User: The target is a peptidase A2 domain-containing protein from Sclerodermatineae, possibly just one domain of it: MCLTSSPLITINLHCNGELINAVIDSGSTLNVVKESIANLIIRLPINRKLTTKMRDANGGQSRLTGMISEVPLFCGAAKTWANVFVSPDNDSGFELLLG

The starting binder is an antibody Fv: VH: EVQLVQSGAEVKKPGESLKISCKGSGYTETYPTIGWVRQMPGKGLEWMGMIYIEISLTRYSPSFQGQVTISADKSITTAYLQWSSLKASDTAMYYCARIAYDDYARFFDPWGQGTLVTVSS VL: DIVMTQTPLSSPVTLGQPASISCRSSQSVKGSSGNNDLSWLQQRPGQPPRLLIYKASTRASGVPDRFSGSGAGTDFTLKISRVEAEDVGVYYCMQTLSVPFTFGGGTKVEIK

Backbone model:
């Protein structure tokens, strides 16, 4: 089963012409991308001085190891800019988390 | 120095399965990435897809989505290209290439020596 | 998909004379970092492709300086200042900005 007890809201975005699956999380105040996605797809400089910790809706914490400013993201023809923090890769299921 | 060595030539019949390999050595990057390229006899180059070996993240050309499987074994830094049921139209040279990054741009270097797959009906 | 259009299809050249190959993309191949994700490849007869130029104008290691690349955005050129016998083969442009990555149709350089 791909579904959990809480439905995930996801959208497909593009950056640099590549698909990123984004999870919408109203319990998050920050946008977060996995480090591999940042390096392979976004391919913009990471400001490593901007670090923080983030709590998810379940009380878990993640160490965010940098931030990328003004990432251009596309939903179809619509373009937006987002500041995204970088999370270390792990076995969590998201590529990009939008708060 | 990064080197890519592909498995040897294959002669197959339609309907048979096949898995060819691309073994890499000498990587210095954190996220080694391998692309697969087809060249049909007398034709140009076609990008089939790619894999980030470390986390097995794949991206396929729409033309090859569902036609082949790209996979990897990170313990031996090897990428694979696999068919479940070959067709005569799969007869081609198949190259792997490492996708390198410089100043946030990407390019294919080096290339493997190629694997000739012949599927005779 | 970004379509890559190469001209000419065939370029017969006298030894020692220049060759020029054009590549046009259907949309910009300039990435968010400002670099062009455009490469030139050489495929000698019976050999795998070899990287010549990346980022539109940067020569790969070991590539002679008679090869040069130029252009930005959608229009790109590969020049060989003095063609040598070893330059015979097919040349491809390739964009690596967006998936699927795409190649030009190729330009055959041959000695006449």

Where do they meet?

Model: Every structure and outcome here is predicted, and none is measured. Numbering is sequential along each chain. Binder residues are marked heavy-chain or light-chain, and all others are the target's.

Heavy-chain Tyr31, Tyr52, Ile55 and Tyr101 lie along a target helix bearing Ser36 and Leu40. In the following loop, Arg43 meets heavy-chain Tyr104 and forms a salt bridge with light-chain Asp37. On a nearby strand, Glu18 pairs with heavy-chain Arg106, and the Leu19 backbone hydrogen-bonds to heavy-chain Arg59. This design is our first reference, meaning the best so far, on which each variant is built.

User: Does isoleucine in place of light-chain Thr96 leave the target bound more firmly?

Model: Yes, more firmly, by prediction. Either side chain at this CDR-L3 position only grazes Arg43, so direct contact doesn't explain the gain. Elsewhere, heavy-chain Tyr52 now rests against Glu18 and light-chain Val99 makes a backbone hydrogen bond with Gly17, suggesting an indirect effect. This variant becomes the reference.

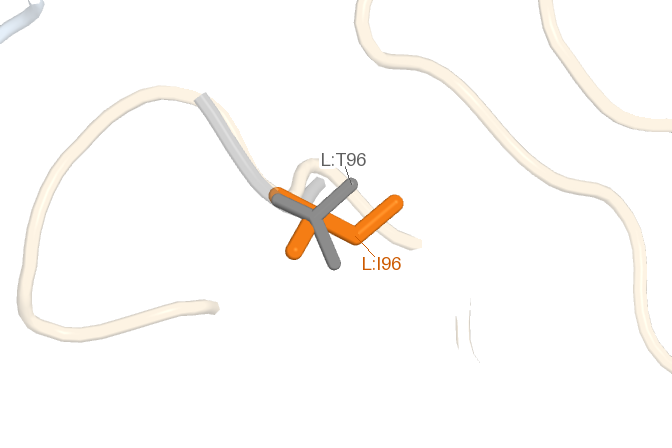
Isoleucine (orange) in place of light-chain Thr96 (gray), with no target residue, blue wherever drawn, close enough to appear. These views use one predicted model apiece and draw its polar contacts as dashes; only those that persist from model to model count as bonds in the text.

User: What would you expect from aspartate in place of heavy-chain Met50, phenylalanine in place of heavy-chain Ile55, tyrosine in place of light-chain Ser32 and glutamine in place of light-chain Asp37?

Model: Expect much weaker binding, so the reference stays. The variant cannot be placed reliably on the target, leaving its contacts unknown. In the reference, the serine hydrogen-bonds to Asn16 and the Ile42 backbone, and the light-chain aspartate pairs with Arg43. Crowding the first spot or removing charge from the second could hurt, but no substitution can be singled out.

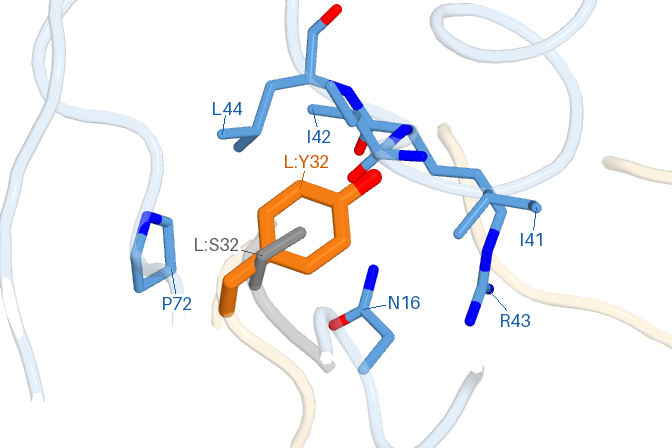
Tyrosine in place of light-chain Ser32, overlaid on the reference pose near target Asn16, Ile42, Arg43 and Leu44.

User: With phenylalanine, tyrosine and leucine in place of heavy-chain Tyr52, Glu54 and Ile55 respectively, plus tyrosine in place of light-chain Leu97, how well does it bind?

Model: Probably better than before. In CDR-H2, the old tyrosine contacts Glu18 and Leu40, whereas phenylalanine, lacking the hydroxyl, settles against Ser36, Ile37, Leu40 and Ile41, a largely hydrophobic helix face. Heavy-chain Tyr54 reaches Asp89 and heavy-chain Leu55 meets Lys34, Ile37 and Asp89, where their predecessors make little contact. Heavy-chain Tyr31 also gains packing, though light-chain Tyr97 sits more loosely on Asn16 than leucine does.

Better coverage of the helix is a plausible reason, but the credit belongs to the group. All four substitutions carry into the new reference.

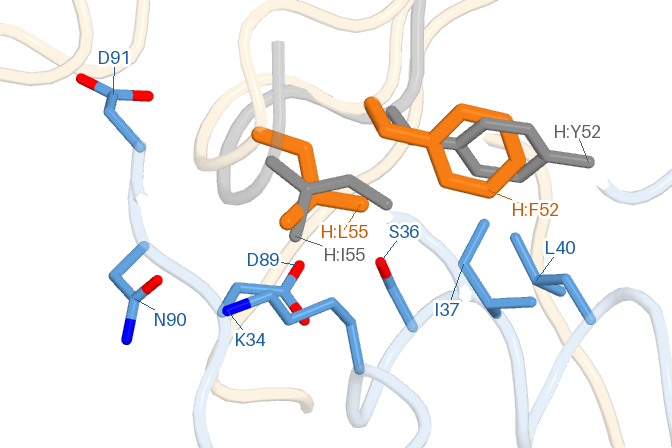
Phenylalanine and leucine in place of heavy-chain Tyr52 and Ile55, with target Lys34, Ser36, Ile37, Leu40 and Asp89.

User: What is the impact of tyrosine in place of heavy-chain Arg59?

Model: Predicted binding strength decreases sharply. This CDR-H2 arginine hydrogen-bonds to the Leu19 backbone and forms a salt bridge with Glu95. Tyrosine manages only a hydrogen bond to Glu95, and heavy-chain Tyr54 comes off Asp89. Arginine's charge and reach both seem to matter, and it stays.

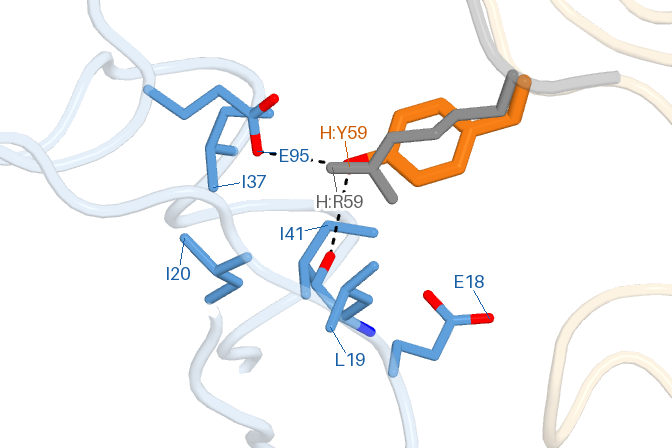
Tyrosine in place of heavy-chain Arg59, with target Glu18, Leu19, Ile20 and Glu95.

User: Would you keep or drop a variant with glutamate, isoleucine and serine in place of heavy-chain Tyr54, Leu55 and Ala105, and leucine in place of light-chain Tyr97?

Model: Drop it; predicted binding suffers. Glutamate still lies against Asp89, which may bring like charges too close. Isoleucine keeps leucine's partners and adds Asn90, while serine loses alanine's faint touch on Arg43. Light-chain Leu97 gains a backbone hydrogen bond to Arg43, but heavy-chain Tyr104 loses its own, and heavy-chain Ile99 leaves Leu40. These effects can't be separated here.

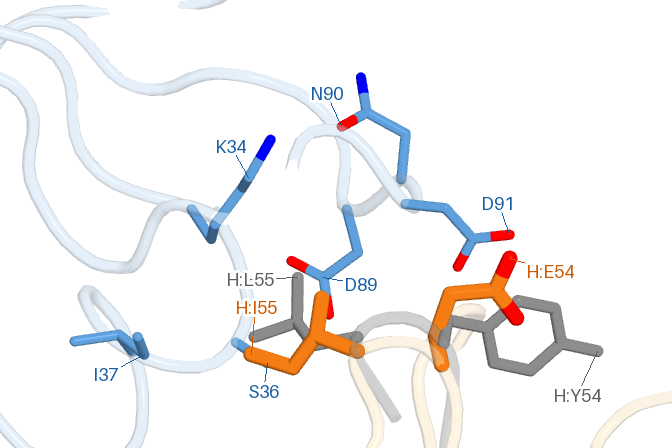
Isoleucine and glutamate in place of heavy-chain Leu55 and Tyr54, with target Lys34, Ile37, Asp89 and Asn90.

User: Is the target held more firmly with tyrosine and glycine in place of heavy-chain Phe52 and Tyr54, and threonine and phenylalanine in place of light-chain Ile96 and Tyr97?

Model: No, far less firmly in the prediction, so none is kept. Heavy-chain Tyr52 stays on the helix but misses Ile41, and glycine has no side chain to lay against Asp89. Heavy-chain Tyr31 also loses Glu35, Pro88 and Asp89. The light-chain positions have little contact before or after, although the threonine undoes an earlier gain and may share the blame.

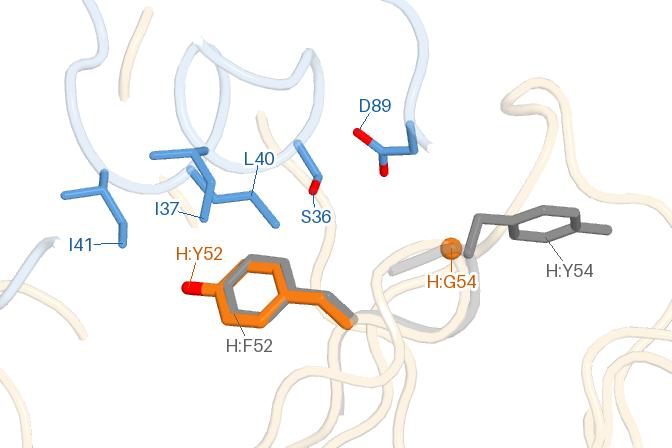
Tyrosine and glycine in place of heavy-chain Phe52 and Tyr54, with target Ser36, Ile37, Leu40, Ile41 and Asp89.

User: What would you expect from histidine in place of heavy-chain Phe52 alone?

Model: Expect much weaker binding. Histidine touches and hydrogen-bonds to Ser36 but gives up Ile37, Leu40 and Ile41, and heavy-chain Tyr31 and Thr33 lose packing too. A smaller, polar ring apparently cannot replace phenylalanine on this hydrophobic patch, even with an added hydrogen bond. The reference stands.

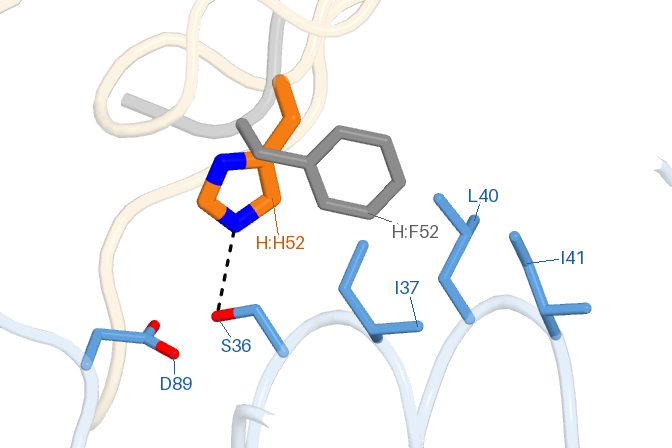
Histidine in place of heavy-chain Phe52, with target Ser36, Ile37, Leu40 and Ile41.

User: With isoleucine in place of heavy-chain Leu55, how well does it bind?

Model: Probably about as well as before. Both isomers rest against Lys34, Ile37 and Asp89, so branching seems unimportant here. That suggests the earlier loss in the variant combining this isoleucine with heavy-chain Glu54 stems from its other substitutions. Leucine remains.

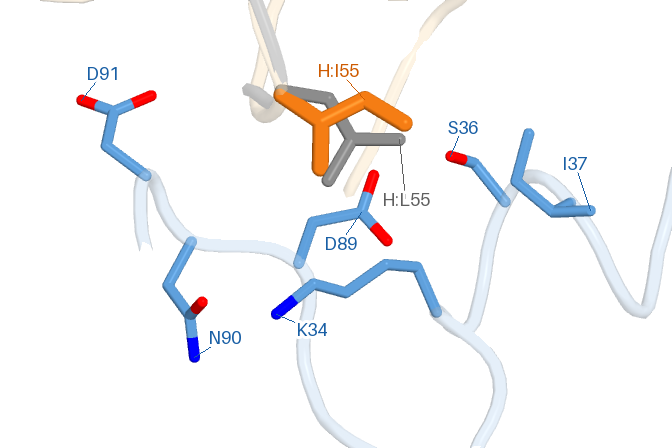
Isoleucine in place of heavy-chain Leu55, with target Lys34, Ile37 and Asp89.

User: What is the impact of tyrosine in place of both heavy-chain Phe52 and Leu55, with asparagine and phenylalanine in place of heavy-chain Leu57 and Tyr101?

Model: Computed binding strength falls steeply, and the reference holds. Heavy-chain Tyr52 again misses Ile41. Heavy-chain Tyr55 gives up Ile37 while hydrogen-bonding to Asp89 and the Asn90 backbone, asparagine trades packing against Glu95 for a hydrogen bond, and phenylalanine loses the bond to Asn39. Heavy-chain Tyr31 and Tyr54 also shed contacts. The new polar bonds seem not to repay the lost packing.

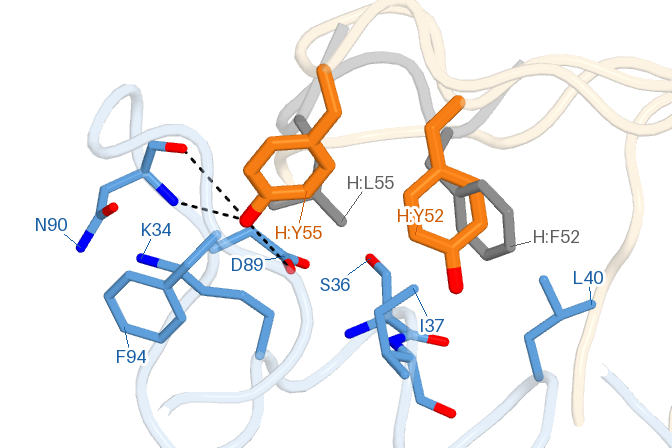
Tyrosine in place of both heavy-chain Leu55 and Phe52, with target Lys34, Ile37, Leu40, Asp89 and Asn90.

User: Would you keep or drop lysine, asparagine, glutamine and glycine in place of heavy-chain Phe52, Tyr54, Leu55 and Ala105?

Model: Drop them; predicted binding suffers badly. No dependable arrangement of the complex emerges, so there are no new contacts to read. The side chains covering the helix and Asp89 turn charged or polar, which plausibly spoils that packing, and glycine may loosen CDR-H3.

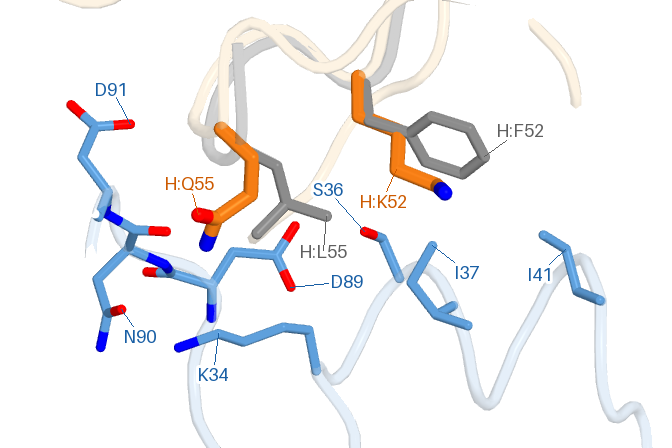
Lysine and glutamine in place of heavy-chain Phe52 and Leu55, overlaid on the reference pose near target Lys34, Ile37, Ile41 and Asp89.

User: Does histidine in place of heavy-chain Arg106 hold the target more firmly than the reference does?

Model: No, the modelled hold is far weaker. This CDR-H3 arginine forms a salt bridge with Glu18 and hydrogen-bonds to the Leu40 backbone, despite sitting near the like-charged Arg43. Histidine touches Leu40 and hydrogen-bonds to Arg43 but loses both original links, while heavy-chain Phe52, Tyr54 and Tyr101 lose some packing. Those links appear to outweigh any repulsion, so arginine stays.

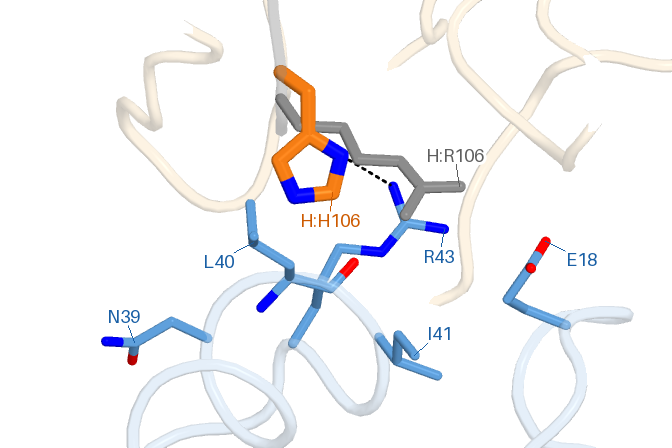
Histidine in place of heavy-chain Arg106, with target Glu18, Leu40 and Arg43.

User: What would you expect from glutamine, leucine and glutamate in place of heavy-chain Ile99, Ala105 and Arg106, plus arginine in place of light-chain Tyr97?

Model: Expect far weaker binding, leaving the reference unchanged. Glutamate gains a salt bridge with Arg43, but the one with Glu18 is gone. Glutamine only skims Leu40, where isoleucine packs, and leucine finds no lasting partner. Light-chain Arg97 hydrogen-bonds to Asn16 but brings positive charge near Arg43. Losing Glu18 fits the histidine result, though any of the four may contribute.

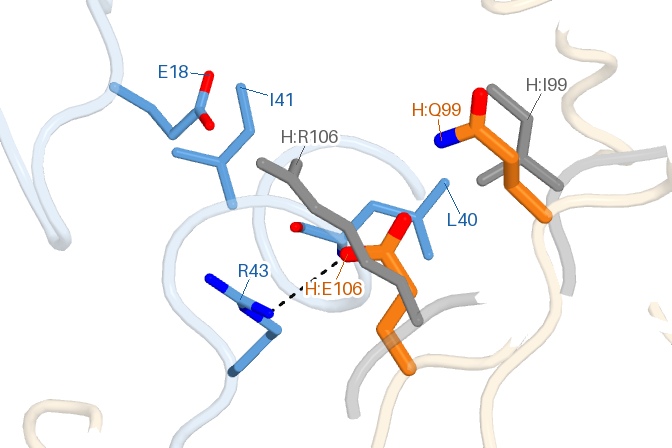
Glutamate and glutamine in place of heavy-chain Arg106 and Ile99, with target Glu18, Leu40, Ile41 and Arg43.

User: With histidine in place of heavy-chain Tyr31, how well does it bind?

Model: Probably less well than before, so tyrosine stays. At this CDR-H1 position, both rings lie against Glu35, Pro88 and Asp89, so the contacts don't explain the loss. Perhaps the larger ring covers them more fully.

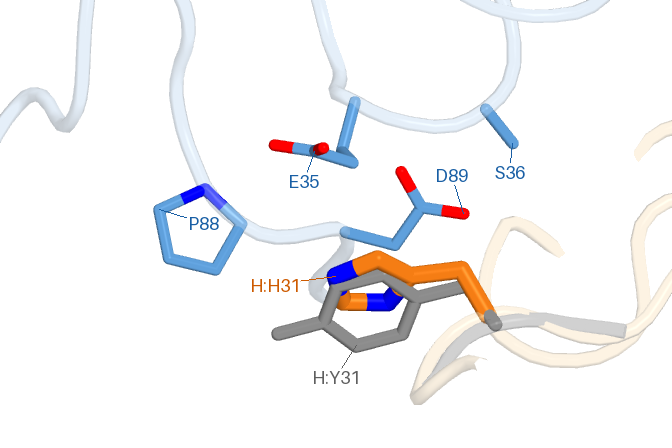
Histidine in place of heavy-chain Tyr31, with target Glu35, Ser36, Pro88 and Asp89.

User: What is the impact of histidine in place of heavy-chain Tyr54?

Model: Predicted binding strength is essentially unaffected. Histidine leans on Asp89 just as tyrosine does, suggesting that either ring suffices for this contact. The reference keeps tyrosine.

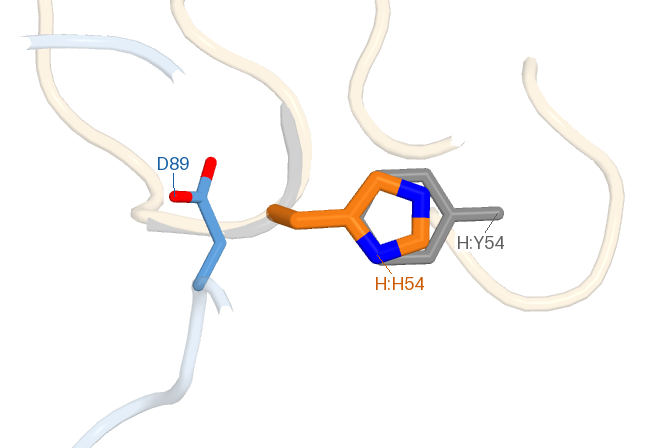
Histidine in place of heavy-chain Tyr54, with target Asp89.

User: Would you keep or drop alanine in place of heavy-chain Tyr31?

Model: Drop it; computed binding weakens. Alanine still touches Asp89 but no longer reaches Glu35 or Pro88, and heavy-chain Tyr54 slips off Asp89. A new backbone hydrogen bond from light-chain Val99 to Glu18 apparently doesn't compensate. As with histidine, side-chain size seems to count here.

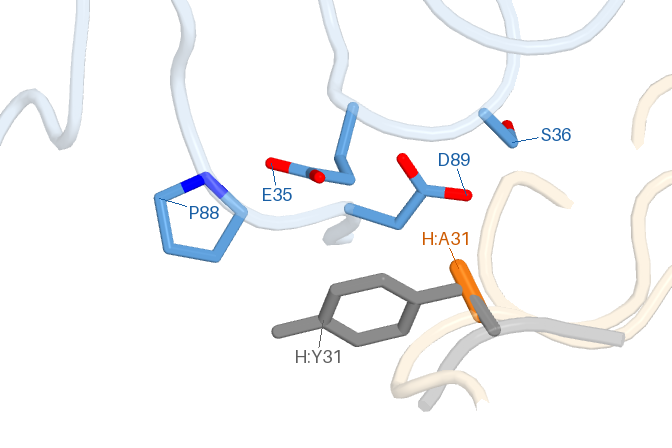
Alanine in place of heavy-chain Tyr31, with target Glu35, Ser36, Pro88 and Asp89.

User: Does phenylalanine in place of heavy-chain Tyr101 leave the target bound more firmly?

Model: No, about as firmly, by prediction. The CDR-H3 ring still rests on Asn39 and Leu40. The hydroxyl's hydrogen bond to Asn39 disappears, as does the backbone bond from heavy-chain Tyr104 to Arg43, so neither seems crucial. Tyrosine remains.

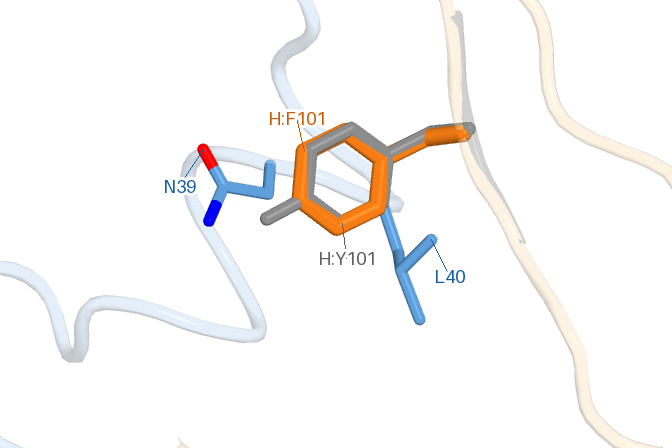
Phenylalanine in place of heavy-chain Tyr101, with target Asn39 and Leu40.

User: Which design is best overall?

Model: The current reference: VH: EVQLVQSGAEVKKPGESLKISCKGSGYTETYPTIGWVRQMPGKGLEWMGMIFIYLSLTRYSPSFQGQVTISADKSITTAYLQWSSLKASDTAMYYCARIAYDDYARFFDPWGQGTLVTVSS VL: DIVMTQTPLSSPVTLGQPASISCRSSQSVKGSSGNNDLSWLQQRPGQPPRLLIYKASTRASGVPDRFSGSGAGTDFTLKISRVEAEDVGVYYCMQIYSVPFTFGGGTKVEIK

It differs from the start by heavy-chain Phe52, Tyr54 and Leu55 and light-chain Ile96 and Tyr97. It is predicted to bind far better than the starting design, with a confidently modelled interface.

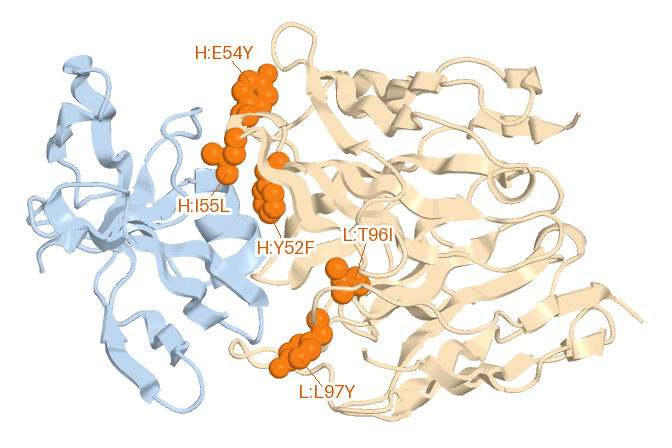
The whole final complex, with the target pale blue, the binder pale orange and side chains that differ from the start as orange spheres.

User: What does this target want from a binder?

Model: The predictions favor hydrophobic cover for the helix, flanked by salt bridges. Heavy-chain Phe52 suits the Ile37, Leu40 and Ile41 patch, with leucine or isoleucine alongside at heavy-chain position 55. Arginines at heavy-chain positions 59 and 106 pair with Glu95 and Glu18 and also bond to the target's backbone; the single substitution at each is very costly.

Around Asp89, the predictions prefer tyrosine to smaller residues at heavy-chain position 31 and accept tyrosine or histidine at heavy-chain position 54. Heavy-chain position 101 takes tyrosine or phenylalanine, and light-chain Ile96 helps, apparently indirectly. Heavy-chain Tyr104 and light-chain Asp37 engage Arg43, and light-chain Ser32 bonds to Asn16, though no variant isolates their worth.

The predictions argue against putting polar groups at heavy-chain position 52, giving up either arginine, or trading packing and salt bridges for new hydrogen bonds.